Side-chain substitutions in a minibinder against a GSKIP domain-containing protein

The target is a GSKIP domain-containing protein from Ogataea, possibly one domain of it.

Target sequence: MDQYYELQQVTREYDEGSFFSKIEVDKNELQIDLTTLECEHYIVKVCENGWYTNTSTQYFPTFESLANHISPRFQQQWLIRVNEKLHAI

Starting binder sequence: NNHNLTPMQKIFKAESKLLKKKLKILAKRAKKRGRKKTRKDLLQAIKQVSKILKNPDATEQELVDVFQAGVRVFEAAAAQ

All structures and effects described here are computed predictions, and none has been confirmed by experiment.

The first candidate substitutes D to H at position 65, in the binder's third helix, where the aspartate rests against target P61 and hydrogen bonds to target S65. The substitution is predicted to stabilize the complex. Histidine keeps the P61 contact and loses the hydrogen bond, so the benefit may come from removing a negative charge near the target's acidic E64. This candidate becomes the working design.

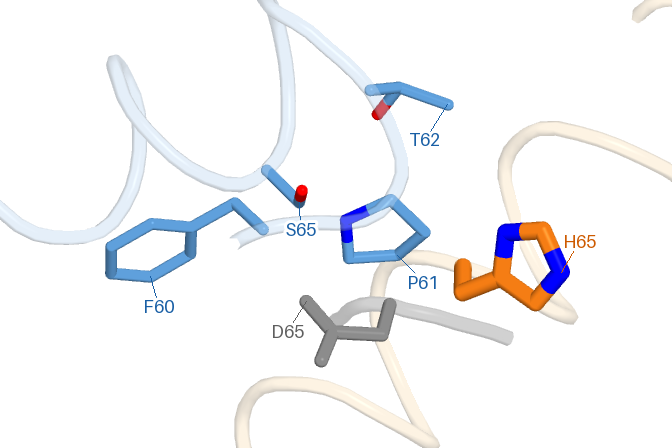
D to H at position 65 near target F60, P61, T62 and S65, with the old side chain gray, the new one orange and target residues blue. Only one of the repeated predictions is pictured each time, with dashes for its possible hydrogen bonds; the text counts only contacts that most of the models share.

Next comes F to Y at position 12, in the binder's first helix. The phenylalanine lies against target N68, Q75, W78 and L79. Adding the hydroxyl is predicted to impair binding, and F12 stays. Tyrosine hydrogen bonds to Q75 and still touches L79, but loses N68 and W78. In this setting, the new bond may not repay the lost packing.

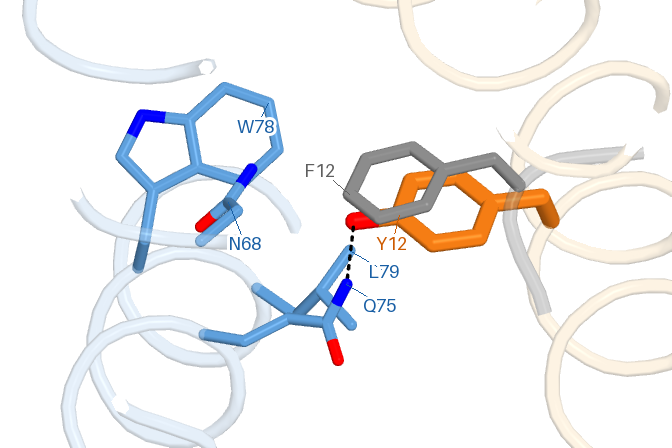
F to Y at position 12, with target N68, Q75, W78 and L79.

In the third helix, binder Q68 hydrogen bonds to target T62 and E64 and touches W78. Substituting Q to S at position 68 is predicted to be helpful. Serine keeps the T62 bond and the W78 contact while letting go of E64. A small residue probably fits this spot more easily than a long glutamine. S68 joins H65 in the working design.

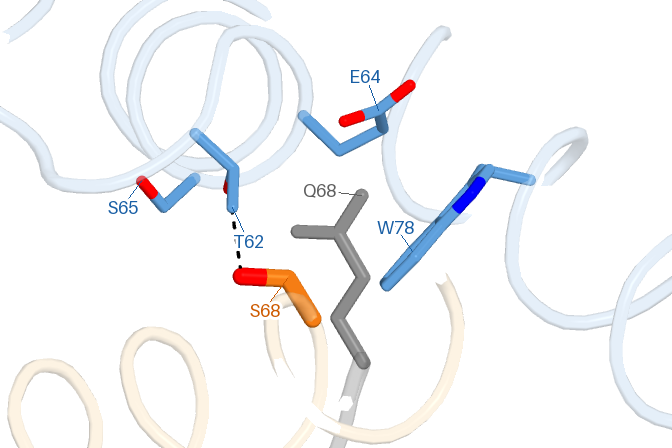
Q to S at position 68, with target T62, E64, S65 and W78.

The next candidate has Q to S at position 61, near the start of the third helix, where the glutamine now hydrogen bonds to Q58 in a target loop. The substitution is predicted to be harmless but brings no gain, so Q61 remains. Serine hardly reaches Q58, which suggests that this bond is worth little.

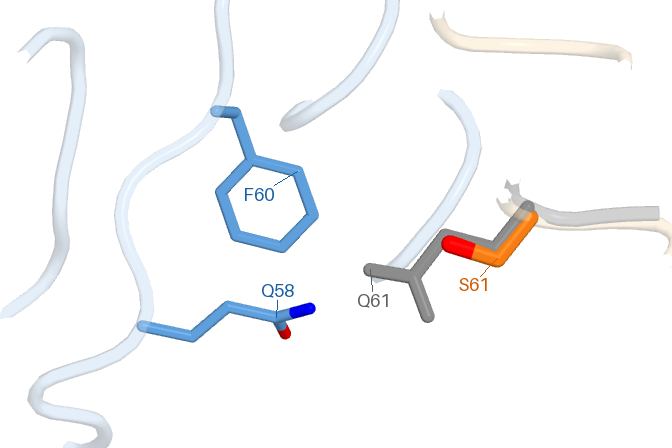
Q to S at position 61, with target Q58 and F60.

Binder V71, in the third helix, sits against target W78 and V82. With V to F at position 71, predicted binding is essentially unchanged, and valine is retained. The ring touches V82, K85 and L86 but leaves W78, and binder E75 loses its packing against K85. The extra bulk seems to trade some contacts for others.

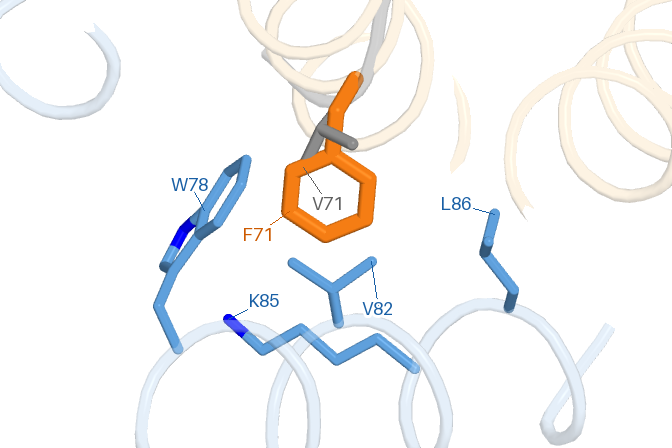
V to F at position 71, with target W78, V82, K85 and L86.

Two substitutions now come together, F to Y at position 12 and V to N at position 64 in the third helix. Binder F12 currently touches target Q75 and L79, while V64 lies against target S65 and N68. The pair is predicted to improve binding. Y12 hydrogen bonds to both N68 and Q75 and keeps L79, and N64 hydrogen bonds to N68 and the backbone of S65.

A small polar network around target N68 is a plausible reason. Tyrosine was unfavorable earlier, so its value appears to depend on its surroundings, which now include both N64 and S68. Neither new residue can take the credit alone, and both enter the working design.

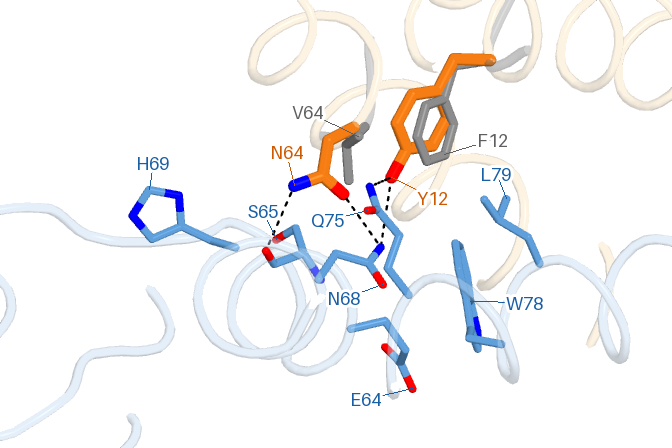
V to N at position 64 and F to Y at position 12, with target E64, S65, N68, H69, Q75, W78 and L79.

Another candidate combines N to L at position 64 with F to Q at position 74. Binder N64 bonds to target S65 and N68, and F74, farther along the third helix, lies against target K85, L86 and I89. Together they are predicted to destabilize the complex severely, and both are dropped. Leucine touches S65, N68 and W78 but cannot hydrogen bond through its side chain, and binder Y12 also loses its bond to N68. Q74 finds no lasting contact. Either the broken network or the lost hydrophobic packing could be responsible.

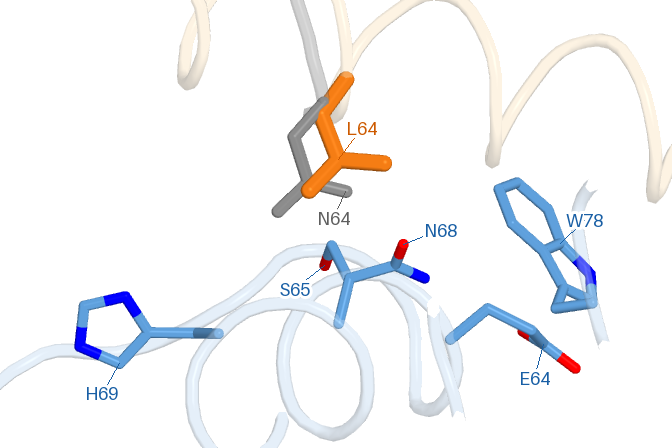
N to L at position 64, with target E64, S65, N68, H69 and W78.

The following candidate carries F to W at position 67 and F to D at position 74, both in the third helix. Binder F67 covers target W78, L79 and V82, and F74 covers K85, L86 and I89. This combination is predicted to be very harmful and is set aside. The binder cannot be placed reliably, so there are no new contacts to read. Tryptophan may crowd its site, and aspartate would put a charge against a largely nonpolar surface.

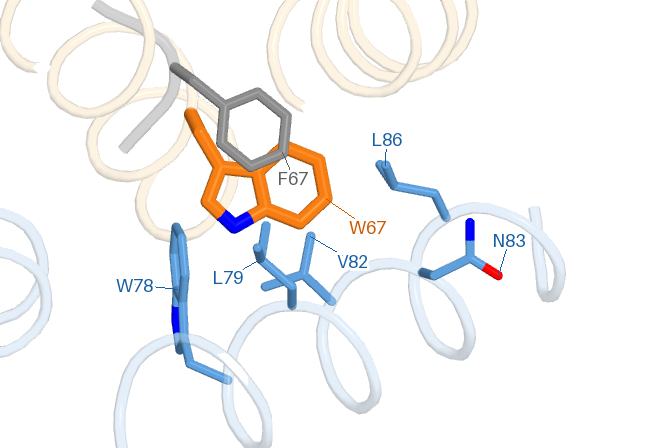
F to W at position 67, with the variant laid onto the earlier design's pose beside target W78, L79, V82, N83 and L86.

Binder Y12 hydrogen bonds to target N68 and Q75 and touches L79. Substituting Y to R at position 12 is predicted to impair binding greatly, so tyrosine stays. Again no dependable pose emerges. Arginine can donate hydrogen bonds, but its flexible, charged chain is probably a poor replacement for a ring beside L79.

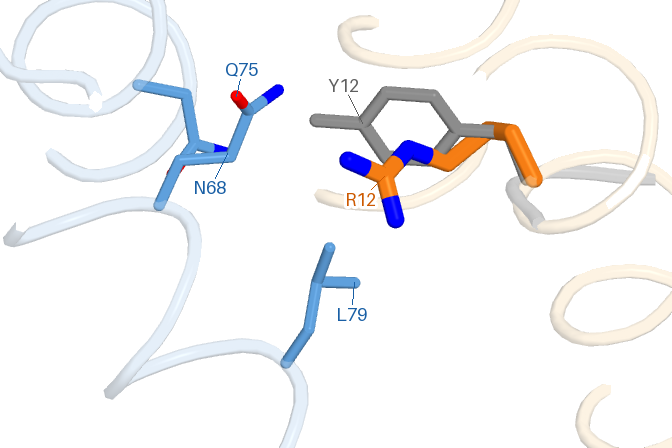
Y to R at position 12, with the variant laid onto the earlier design's pose beside target N68, Q75 and L79.

In the first helix, I to M at position 11 is paired with L to A at position 19. Binder I11 only grazes target L79, whereas L19 rests on target L86. A strong destabilization of the complex is predicted, and neither substitution is kept. The binder's placement is too uncertain to show contacts. Losing the leucine's packing against L86 is a reasonable guess, though the methionine cannot be ruled out.

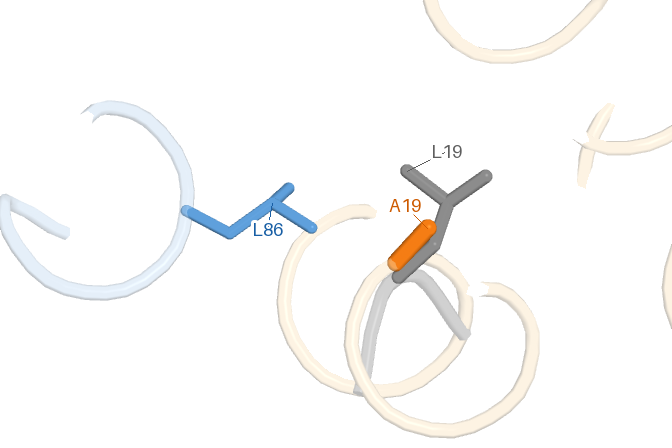
L to A at position 19, with the variant laid onto the earlier design's pose beside target L86.

Next are H to N at position 65 and S to A at position 68. Binder H65 touches target F60 and P61, while S68 hydrogen bonds to target T62 and touches S65 and W78. The pair is predicted to leave stability about where it was, and the working design stands. Asparagine keeps P61 and bonds to target S65, and alanine keeps S65 and W78. Since asparagine resembles aspartate without the charge, this supports the idea that charge was the drawback of D65.

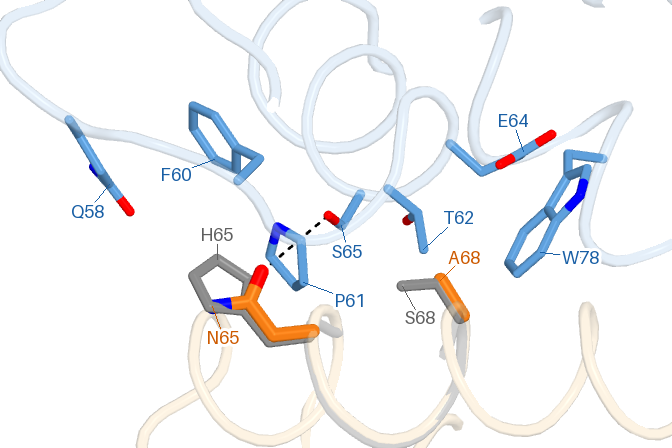
S to A at position 68 and H to N at position 65, with target Q58, F60, P61, T62, E64, S65 and W78.

Another pair is L to F at position 19 and F to W at position 67. Binder L19 contacts target L86, and F67 contacts W78, L79 and V82. The candidate is predicted to impair binding sharply and is not adopted. F19 still touches L86, but W67 leaves W78 and L79, lying against V82 and L86 instead. Binder Y12 loses its bond to target N68, and binder E15 and L18 lose packing against N83 and L86, respectively. The larger rings may push the first helix out of place, though their separate effects are unknown.

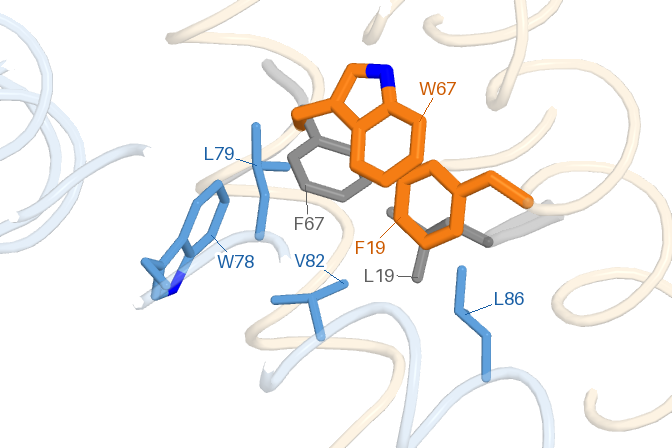
F to W at position 67 and L to F at position 19, with target W78, L79, V82 and L86.

The next candidate has N to S at position 64 and A to S at position 69. Binder N64 bonds to target N68 and the S65 backbone, while A69, also in the third helix, just brushes target T62. These substitutions are predicted to be harmless, without enough benefit to be kept. S64 retains the bond to N68, and S69 only skims P61 and T62. The N68 bond may therefore matter more than the backbone bond.

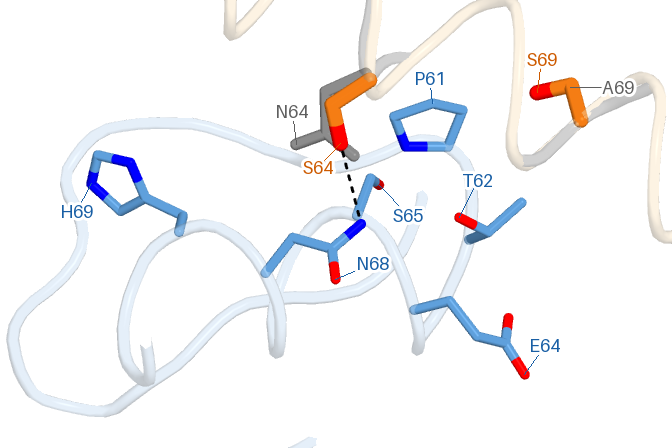
N to S at position 64 and A to S at position 69, with target P61, T62, E64, S65, N68 and H69.

Binder K22, in the first helix, lies along target L86 and I89. Substituting K to R at position 22 is predicted to have little effect on binding, and lysine remains. Arginine keeps both contacts and adds a hydrogen bond to the L86 backbone. Such a bond near the edge of the interface probably competes with water and adds little.

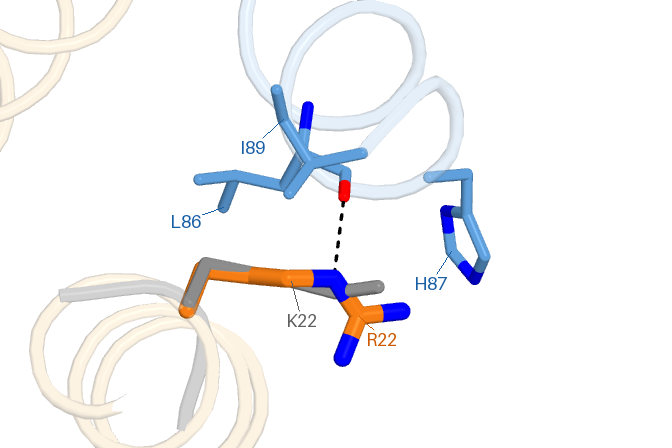
K to R at position 22, with target L86, H87 and I89.

Also in the first helix, binder E15 touches and hydrogen bonds to target N83. E to L at position 15 is predicted to neither stabilize nor destabilize the complex appreciably, so glutamate stays. Leucine lies against L79 and N83, and this nonpolar contact may offset the lost bond.

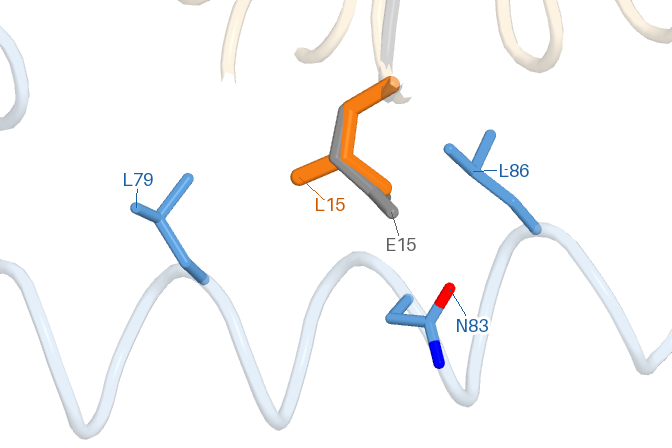
E to L at position 15, with target L79, N83 and L86.

A further candidate joins K to L at position 22 with F to L at position 74. Both original residues touch target L86 and I89, and F74 also reaches K85. The pair is predicted to be harmful and is discarded. L22 keeps the lysine's contacts, but L74 touches only I89, and binder L19 loses L86. Reduced coverage at position 74 is the likelier cause, although it is not tested alone.

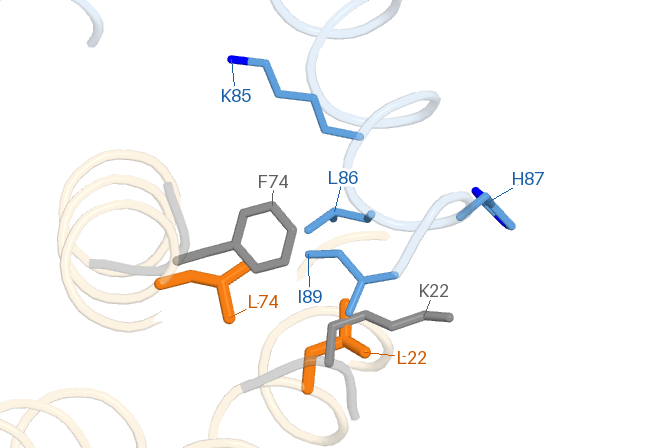
K to L at position 22 and F to L at position 74, with target K85, L86, H87 and I89.

S to A at position 68 now appears by itself, removing the hydroxyl that bonds to target T62 from a residue that also touches target S65 and W78. No real change in binding is predicted, and serine is retained. Alanine keeps S65 and W78 while losing T62. The earlier gain over glutamine thus seems to come from small size more than from hydrogen bonding.

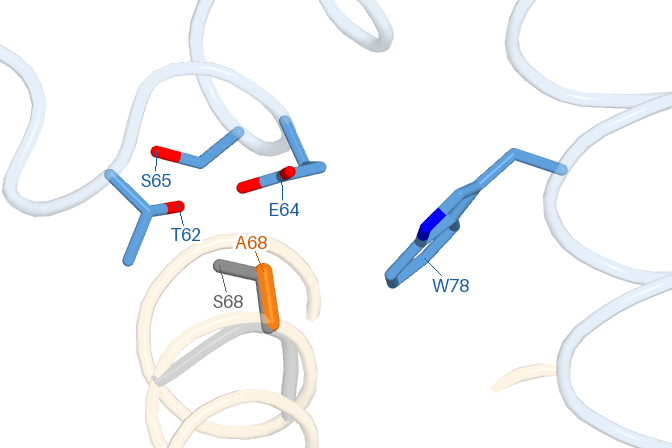
S to A at position 68, with target T62, E64, S65 and W78.

Then comes Y to E at position 12, replacing the ring that touches target L79 and bonds to N68 and Q75. The substitution is predicted to be highly harmful, and tyrosine is kept. Glutamate makes only faint contact with N68, Q75 and W78. Together with the arginine result, this suggests that the site prefers an aromatic ring to a charge of either sign.

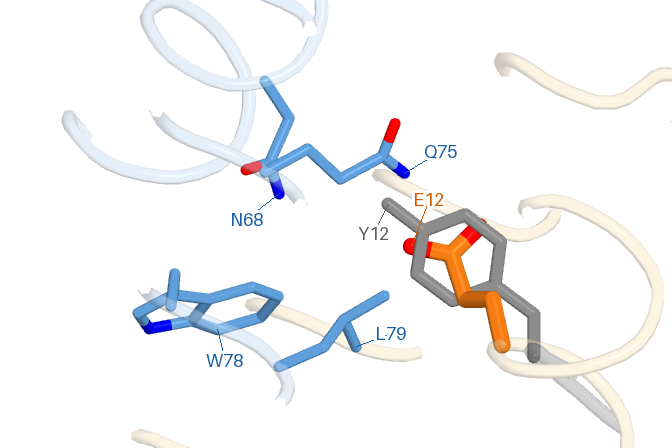
Y to E at position 12, with target N68, Q75, W78 and L79.

The best design overall carries F to Y at position 12, V to N at position 64, D to H at position 65 and Q to S at position 68. It is predicted to bind far better than the starting design, and its interface is modelled with confidence.

Final binder sequence: NNHNLTPMQKIYKAESKLLKKKLKILAKRAKKRGRKKTRKDLLQAIKQVSKILKNPDATEQELNHVFSAGVRVFEAAAAQ

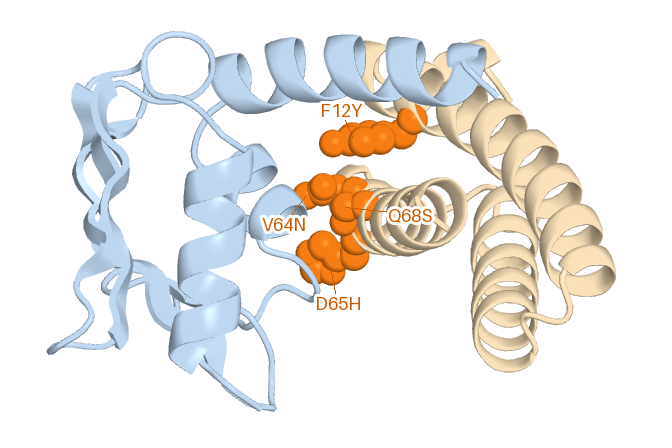
The whole final complex, with the target pale blue, the binder pale orange and the side chains that differ from the start as orange spheres.

The predictions favor a binder that covers the target's hydrophobic stretch of W78, L79, V82, L86 and I89 with closely fitting nonpolar side chains. Binder F67, F74 and L19 appear central, with support from V71. Every candidate that changes one of those three fares worse, although always alongside a second substitution. Binder R72 and E75 add salt bridges, the first with target E13 and E64 and the second with K85, but their value is untested.

On the more polar part of the target, the predictions favor an aromatic residue at binder position 12, with tyrosine preferred when a small hydrogen-bonding residue at position 64 shares target N68. They also favor an uncharged residue such as histidine or asparagine at position 65 and a small one such as serine or alanine at position 68. Positions 15, 61, 69 and 71 tolerate the substitutions tried, as position 22 does arginine, but offer no gain. The choices to avoid are charge at position 12, aspartate at 65 and glutamine at 68, and probably also tryptophan at 67, alanine or phenylalanine at 19, and a smaller or polar residue at 74.